Side-chain changes in a minibinder modelled against a Halobacteriales cyclase

The target, a cyclase from Halobacteriales or possibly one domain of it, had the sequence: MVTPETMVTIRLETHVDAPTERVFDLARSVDVRRTAAGSGVAPIAGAVAGLSEPGESTVWRVSLLGKRFELTTKVTAYSRPNHFRWTMTDGPMETFVHDHFFGFEDADDPEDGTVLRDVLTFETPLGPVGRVFDRAAEQRFTSILEERNAFVKRVAESDEWTQYVAE

The starting binder, of 79 residues, had the sequence: GKEFEVDSEEVKALLRELMKYFPSPRDAFEMMVFILKANGEPDSSIKKLLKDFFEENKEELKDAPDLSFEEIEKFIEEN

Co-folded model of the target and the binder:
Amino acid sequence: MVTPETMVTIRLETHVDAPTERVFDLARSVDVRRTAAGSGVAPIAGAVAGLSEPGESTVWRVSLLGKRFELTTKVTAYSRPNHFRWTMTDGPMETFVHDHFFGFEDADDPEDGTVLRDVLTFETPLGPVGRVFDRAAEQRFTSILEERNAFVKRVAESDEWTQYVAE
Amino acid sequence: GKEFEVDSEEVKALLRELMKYFPSPRDAFEMMVFILKANGEPDSSIKKLLKDFFEENKEELKDAPDLSFEEIEKFIEEN
Repeated sequence: MVTPETMVTIRLETHVDAPTERVFDLARSVDVRRTAAGSGVAPIAGAVAGLSEPGESTVWRVSLLGKRFELTTKVTAYSRPNHFRWTMTDGPMETFVHDHFFGFEDADDPEDGTVLRDVLTFETPLGPVGRVFDRAAEQRFTSILEERNAFVKRVAESDEWTQYVAE
Repeated sequence: GKEFEVDSEEVKALLRELMKYFPSPRDAFEMMVFILKANGEPDSSIKKLLKDFFEENKEELKDAPDLSFEEIEKFIEEN
């Protein structure tokens, strides 16, 4: 039985001086995620390049404490340019849901930037040992998302975004 | 002291689950070592649990290169 006390929730907020549609597309780019993570996250099967589309799946290899494991995510909710969700369909956790929310920095000036909010929740079953694994995973996924978001911010605010988002 | 009381069957079940998603079986075993140490388990208890798992799954594990209980035991002692 999963309870609220056992579920990990990671919440991040990133302010990006770029149009919301650009930030949205960079955040769903498999290439951005691979590049931003350096050696810590790699797409290895399924959709391994380009922009993640509704219903697409990617198998990721993730480094945790110097060890590598695999998980598969699928785009399970999508409303461009405001929201998309990745859900784990195969992996060591019982649940794993990553919502990406995109809003205007200033509603009266839509060109004045984007607020990207990440909400990632997950839990590994099998009692206390699963909770210990989840603690290590929480630190790792927080670092991964912070690195991805810093990269998205840098790329979106420069001319580099054209490398990832086709006209 | 221990953070949680450890159930050996839950440890073995989680290790089996990790082995599905860690392409290197040695990595799965080493991750389990980190988990058990983080919970405060003494080395002797970790060695017994993993030795029992290794013997119970010896047929499945025989094809894993660079995986032996001796190497896992050394990892436990060094970390």

The site on the target combined a hydrophobic helical patch (Pro128, Val129, Val132, Phe133), strand residues (Leu64, Lys67 to Glu70, Asp90) and neighboring loops (Leu65, Gly91, Pro92, Leu126). The binder faced it with its first two helices, the loop joining them and its N-terminal loop. All structures and outcomes here are unverified predictions, computed rather than measured. Each design was made from the baseline, the best binder up to that point, and compared with it.

As a variant of the starting baseline, the design with glutamine in place of Glu17 and asparagine in place of Phe34 was a weaker predicted binder. Gln17, in the first helix, gained a hydrogen bond to the backbone of target Pro92, but Asn34, in the second, lost the phenyl ring's contact with target Leu65. The lost hydrophobic packing may have outweighed the new bond.

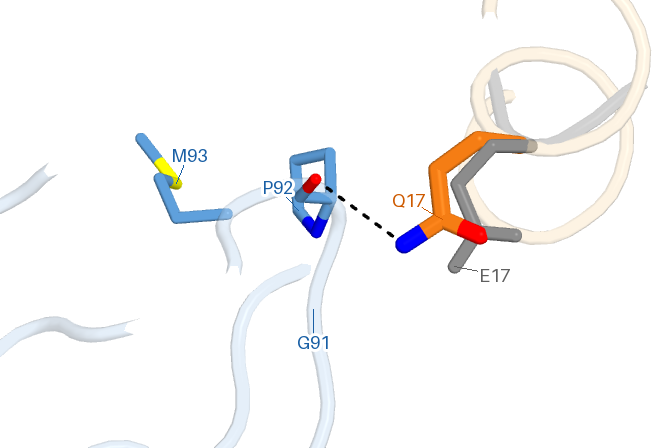
Glutamine in place of Glu17 near target Pro92, with the old side chain gray, the new one orange and target residues blue, as in all close-ups. Throughout, dashed lines are the polar contacts of just the one model drawn; the description keeps to bonds found in a majority of the models.

Relative to the baseline, isoleucine in place of Leu14 seemed to disfavor complex formation in the model. Leucine had reached from the first helix to target Leu126 and Val129, whereas isoleucine kept only Leu126. Branching closer to the backbone probably fitted this spot less well, despite equal size and similar hydrophobicity.

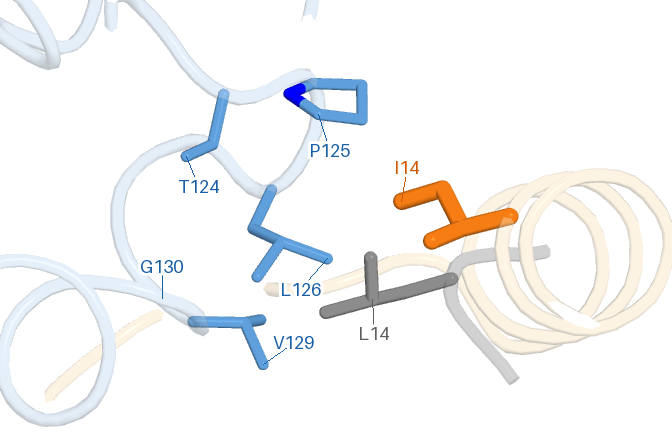
Isoleucine in place of Leu14, with target Leu126 and Val129.

Glutamate in place of Phe22, with lysine in place of Pro23, rendered the binder far less potent in the prediction. These residues of the connecting loop had lain against target Lys67 to Glu70. Glu22 retained only a salt bridge to Lys67, Lys23 made no lasting contact, and the binder shifted. An ion pair was apparently a poor exchange for packing along the strand.

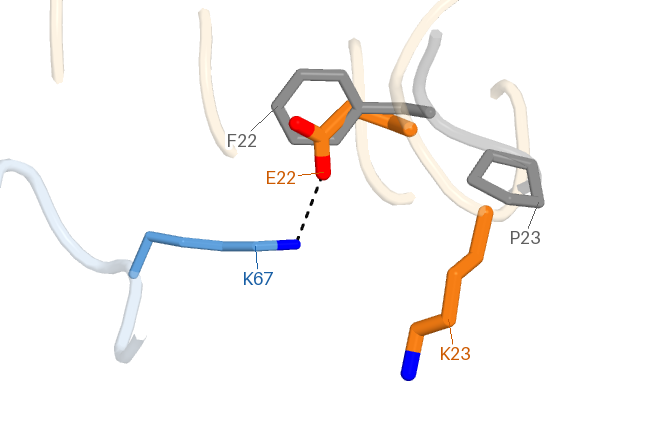
Glutamate in place of Phe22 and lysine in place of Pro23 near target Lys67, with the old binder laid onto the new pose.

For histidine in place of Glu10, the takeaway was that predicted binding deteriorated sharply. The glutamate, in the first helix, had only grazed target Leu126 to Val129, yet the variant could not be placed reliably on the target. Such faint contacts did not explain the loss.

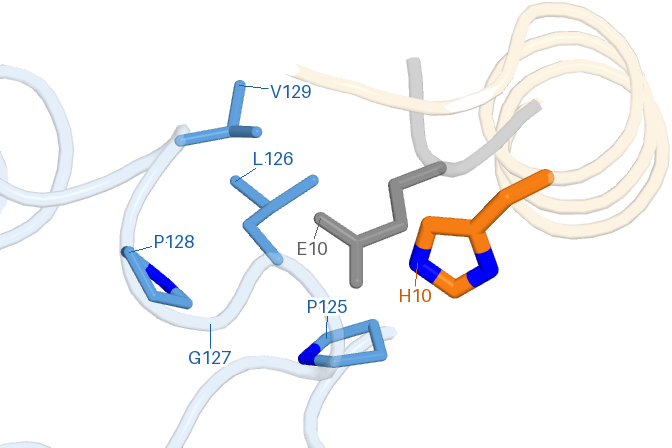
Histidine in place of Glu10, with target Pro125 to Val129.

The binder bearing leucine in place of Tyr21 and phenylalanine in place of Met31 was predicted to engage the target less tightly than the baseline. Tyr21, in the first helix, had hydrogen-bonded to target Asp90, formed a backbone-to-backbone bond with Glu70, and rested on Gly91 and Pro92. Leucine kept none of this, and the pose moved. In the second helix, Phe31 exchanged target Leu64 for Phe69, which evidently did not make up the difference.

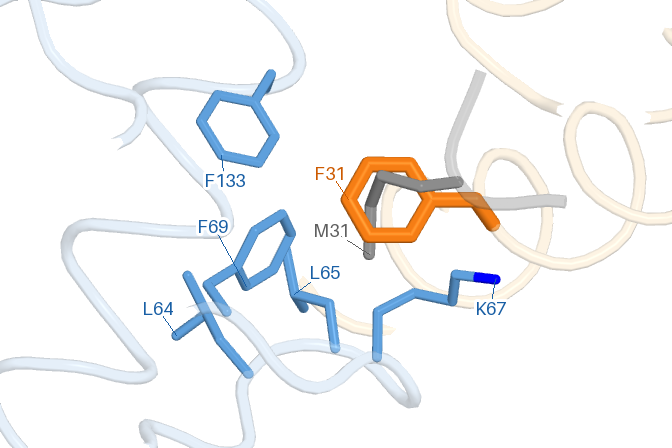
Phenylalanine in place of Met31, with target Leu64, Leu65, Lys67, Phe69 and Phe133.

The design with alanine in place of Glu3 and serine in place of Asp27 was a much weaker predicted binder, with no dependable pose. Glu3, near the N-terminus, had paired with target Arg135, while Asp27, in the second helix, had touched target Lys67 and hydrogen-bonded to the Arg68 backbone. Removing acids that faced basic residues was a plausible cause.

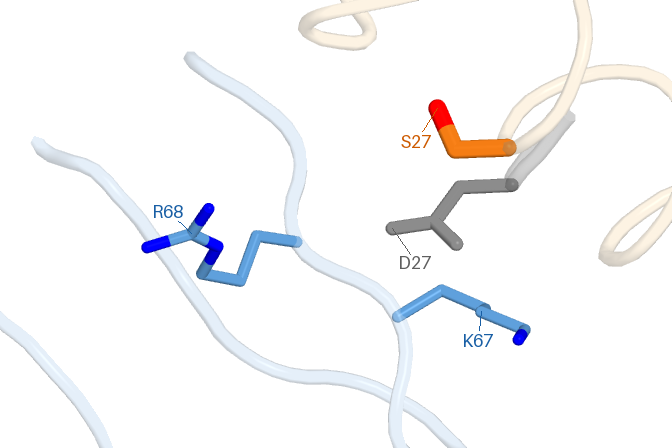
Serine in place of Asp27, with target Lys67 and Arg68.

Isoleucine in place of Phe4, with tyrosine in place of Phe22, seemed to strongly disfavor the modelled complex. Phe4, in the N-terminal loop, had covered target Pro128 and Val132. No convincing pose emerged, so the loss of that ring could not be separated from the added hydroxyl at position 22.

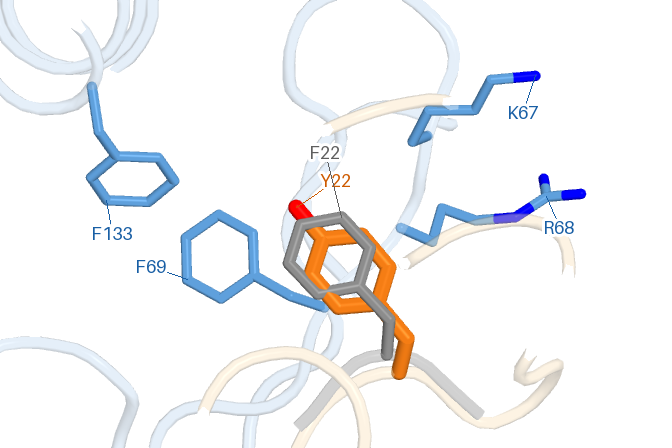
Tyrosine in place of Phe22, with target Lys67 to Phe69 and Phe133.

Tyrosine in place of Glu3 and leucine in place of Phe22 rendered the binder far less potent by prediction, leaving its placement uncertain. Tyrosine could not form the salt bridge to target Arg135, and leucine may have been too short to follow the target strand.

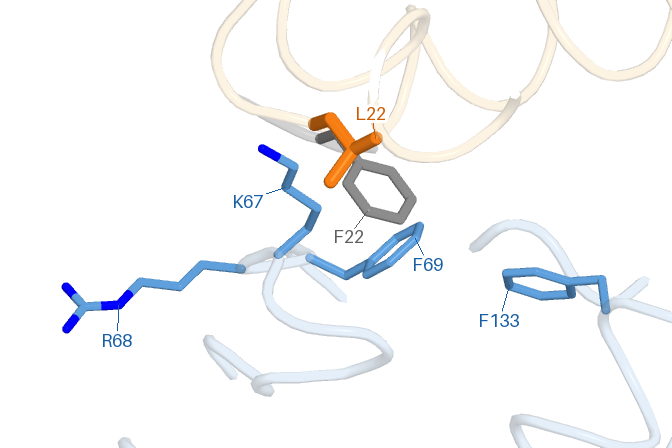
Leucine in place of Phe22, with target Lys67 to Phe69 and Phe133.

With tyrosine in place of Phe22 and phenylalanine in place of Ile35, predicted binding deteriorated greatly. Tyr22 preserved the contacts with target Lys67 to Phe69. In the second helix, Phe35 kept target Val132 and Phe133 but lost Val129, and binder Met31 parted from Phe133. The larger ring may have disturbed the hydrophobic patch, although a cost from the tyrosine was not excluded.

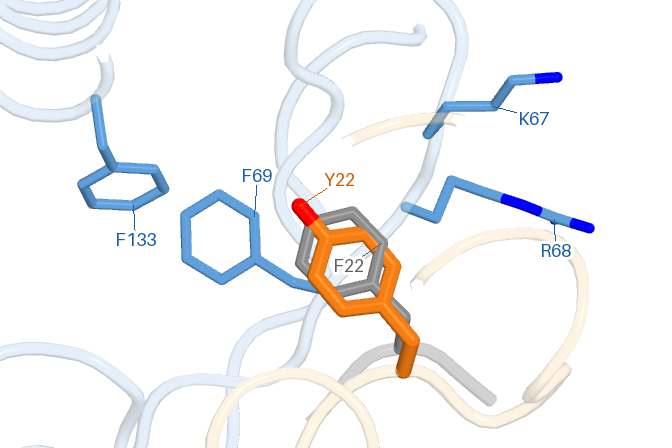
Tyrosine in place of Phe22, with target Lys67 to Phe69 and Phe133.

The binder bearing glutamine in place of Tyr21 was expected to engage the target far less tightly than the baseline. Contacts with target Glu70 and Asp90 to Pro92 vanished, and in the shifted pose glutamine merely brushed target Leu126. This single change suggested that the tyrosine anchored the binder in a way that a flexible polar side chain could not.

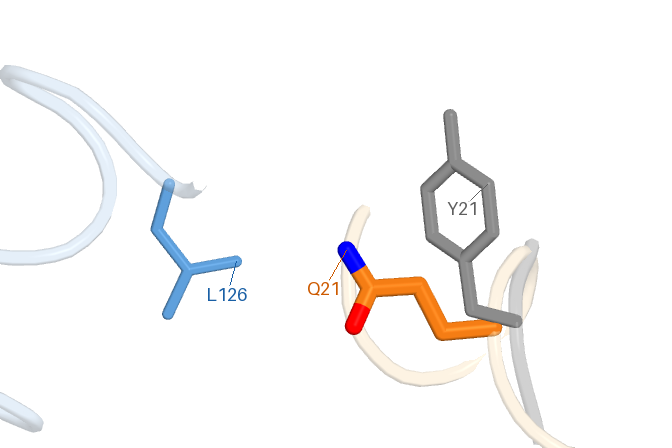
Glutamine in place of Tyr21 near target Leu126, with the old binder laid onto the new pose.

The design with leucine in place of Ala13 and phenylalanine in place of Tyr21 was a much weaker predicted binder. Phe21 kept the ring packing and backbone bond but, lacking a hydroxyl, lost the hydrogen bond to target Asp90. Leu13, in the first helix, hardly met target Leu126, against which alanine had fitted. Either loss could have contributed.

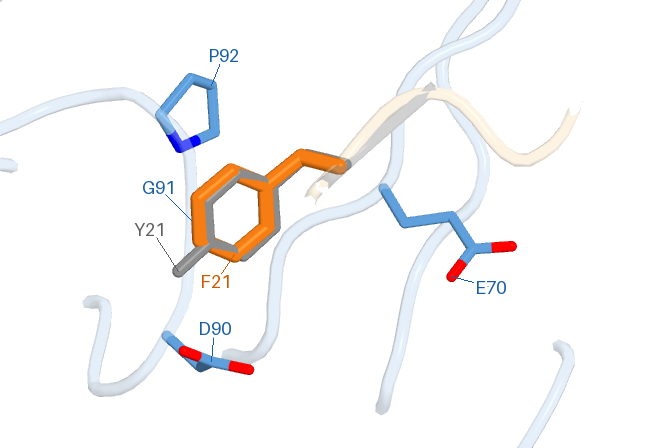
Phenylalanine in place of Tyr21, with target Glu70 and Asp90 to Pro92.

Glutamine in place of Tyr21, with aspartate in place of Glu30, seemed to strongly disfavor complex formation, and the model found no reliable pose. The glutamine had already been costly alone. Any further cost of shortening Glu30, which had reached from the second helix to form a salt bridge with target Lys67, remained unknown.

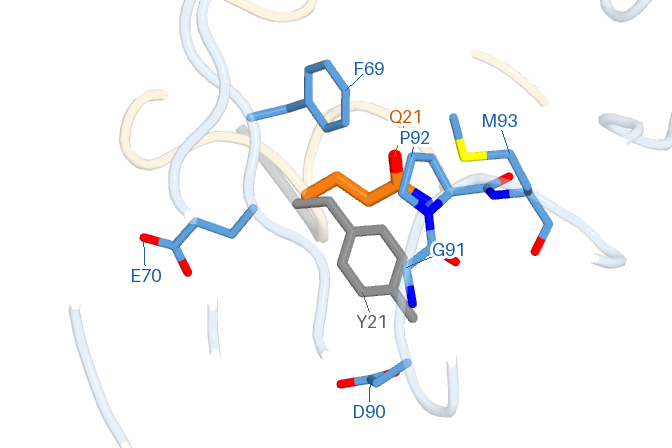
Glutamine in place of Tyr21 near target Glu70 and Asp90 to Pro92, with the variant laid onto the baseline's pose.

Tyrosine in place of Phe22 and glutamate in place of Ala38 rendered the binder far less potent in the model, with no trustworthy placement. Ala38, in the second helix, had lightly touched target Val132, an unpromising neighbor for a charge. However, every design containing Tyr22 had fared badly, so the cause was ambiguous.

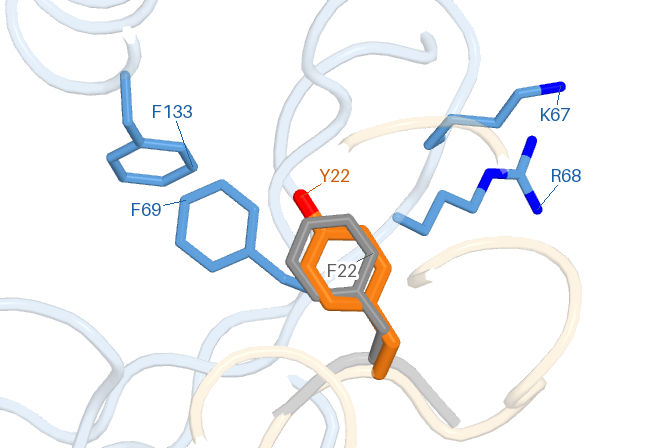
Tyrosine in place of Phe22, with target Lys67 to Phe69 and Phe133.

For tryptophan in place of Tyr21 together with methionine in place of Phe22, predicted binding deteriorated steeply. These neighbors had spanned target Lys67 to Glu70 and Asp90 to Pro92. Without a credible pose, neither the bulkier ring nor the flexible methionine could be singled out.

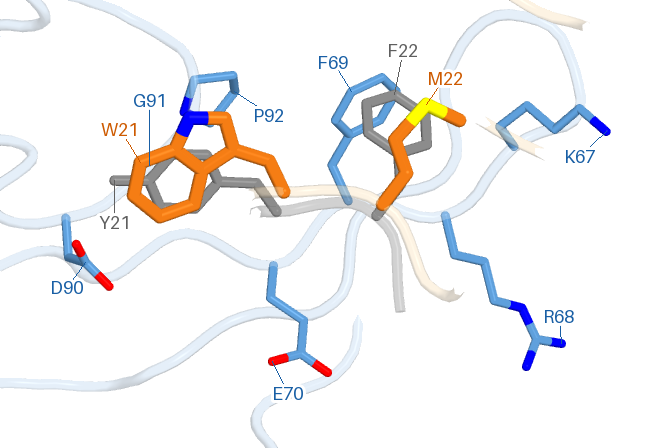
Tryptophan in place of Tyr21 and methionine in place of Phe22, with target Lys67 to Glu70 and Asp90 to Pro92.

The binder bearing lysine in place of Leu14 and phenylalanine in place of Glu30 was predicted to engage the target far less tightly, and its pose was unresolved. The changes probably mismatched both surfaces, offering a charge to hydrophobic target Leu126 and Val129 while removing an acidic partner of target Lys67.

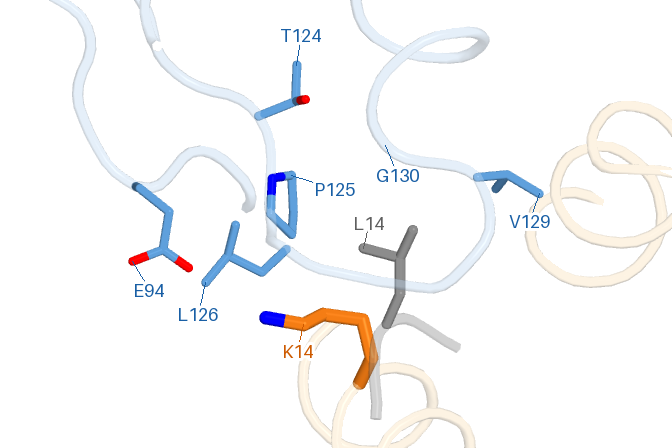
Lysine in place of Leu14, with target Leu126 and Val129.

The design with proline in place of Glu5 and glutamine in place of Glu17 was a much stronger predicted binder and became the baseline. Neither glutamate had held a steady contact. Gln17 again packed against target Pro92 and bonded to its backbone, as an amide donor can, this time with binder Phe34 intact. Pro5 only skimmed target Pro128 but may have stiffened the N-terminal loop. Binder Asn39 also replaced Phe4 against target Val132. Neither change was tested alone, so the gain belonged to the pair.

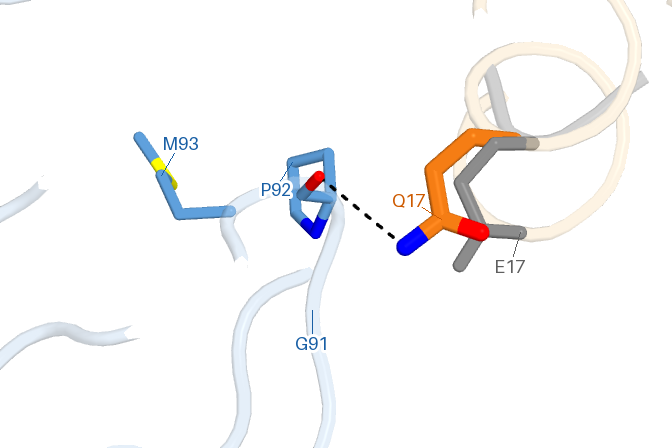
Glutamine in place of Glu17, with target Gly91, Pro92 and Met93.

Relative to this baseline, tryptophan in place of Tyr21 seemed to strongly disfavor the modelled complex. It kept the backbone bond to target Glu70 and the packing on Gly91 and Pro92, but lost Asp90. Binder Ala13 and Leu18 also lost their target contacts, and Gln17 its hydrogen bond, suggesting that the larger ring unsettled the first helix.

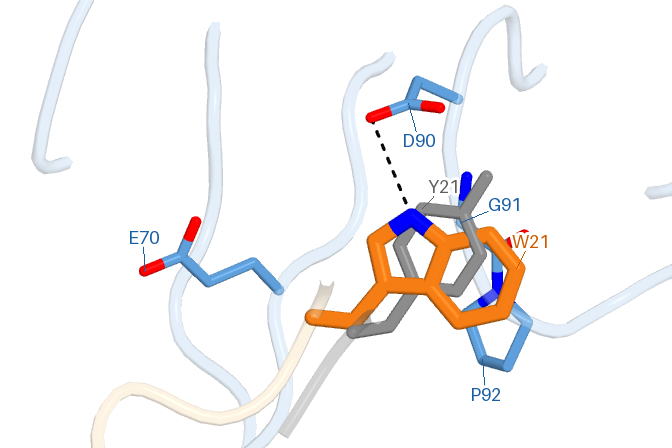
Tryptophan in place of Tyr21, with target Glu70 and Asp90 to Pro92.

Methionine in place of Phe22 rendered the binder more potent in the prediction, and was carried forward. It covered target Lys67 to Phe69 as phenylalanine had, while binder Asp27 gained a salt bridge to Lys67 and binder Pro23 left target Glu70. A flexible nonpolar chain may have let the loop settle more favorably. In hindsight, tryptophan was the likelier liability in their earlier pairing.

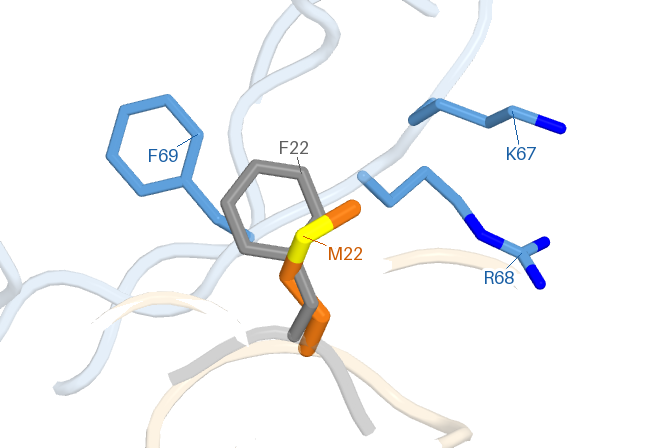
Methionine in place of Phe22, with target Lys67, Arg68 and Phe69.

The best design overall thus carried Pro5, Gln17 and Met22, and was predicted to bind far better than the starting binder, with a confidently modelled interface. Its sequence was: GKEFPVDSEEVKALLRQLMKYMPSPRDAFEMMVFILKANGEPDSSIKKLLKDFFEENKEELKDAPDLSFEEIEKFIEEN

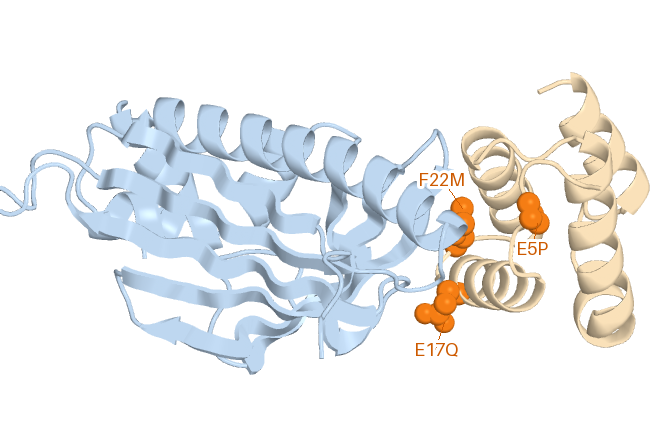
The final complex, with the target pale blue, the binder pale orange and the side chains that differ from the start as orange spheres.

Overall, the predictions favored tyrosine at binder position 21, with its ring on target Gly91 and Pro92 and its hydroxyl at Asp90; glutamine and tryptophan there were each very costly alone. Position 22 favored methionine over phenylalanine along the target strand, and position 14 favored leucine over isoleucine against target Leu126 and Val129. Gln17, bonded to the target's Pro92 backbone, was favored in combination with Pro5. With less direct support, the predictions favored keeping binder Asp27 and Glu30 beside target Lys67, and nonpolar Leu18, Met31, Phe34 and Ile35 against the target's exposed leucines, valines and Phe133. Changes to avoid were histidine at position 10 and, judging from paired changes only, tyrosine at 22, added bulk at 13 or 35, and polar or charged side chains facing the hydrophobic surfaces.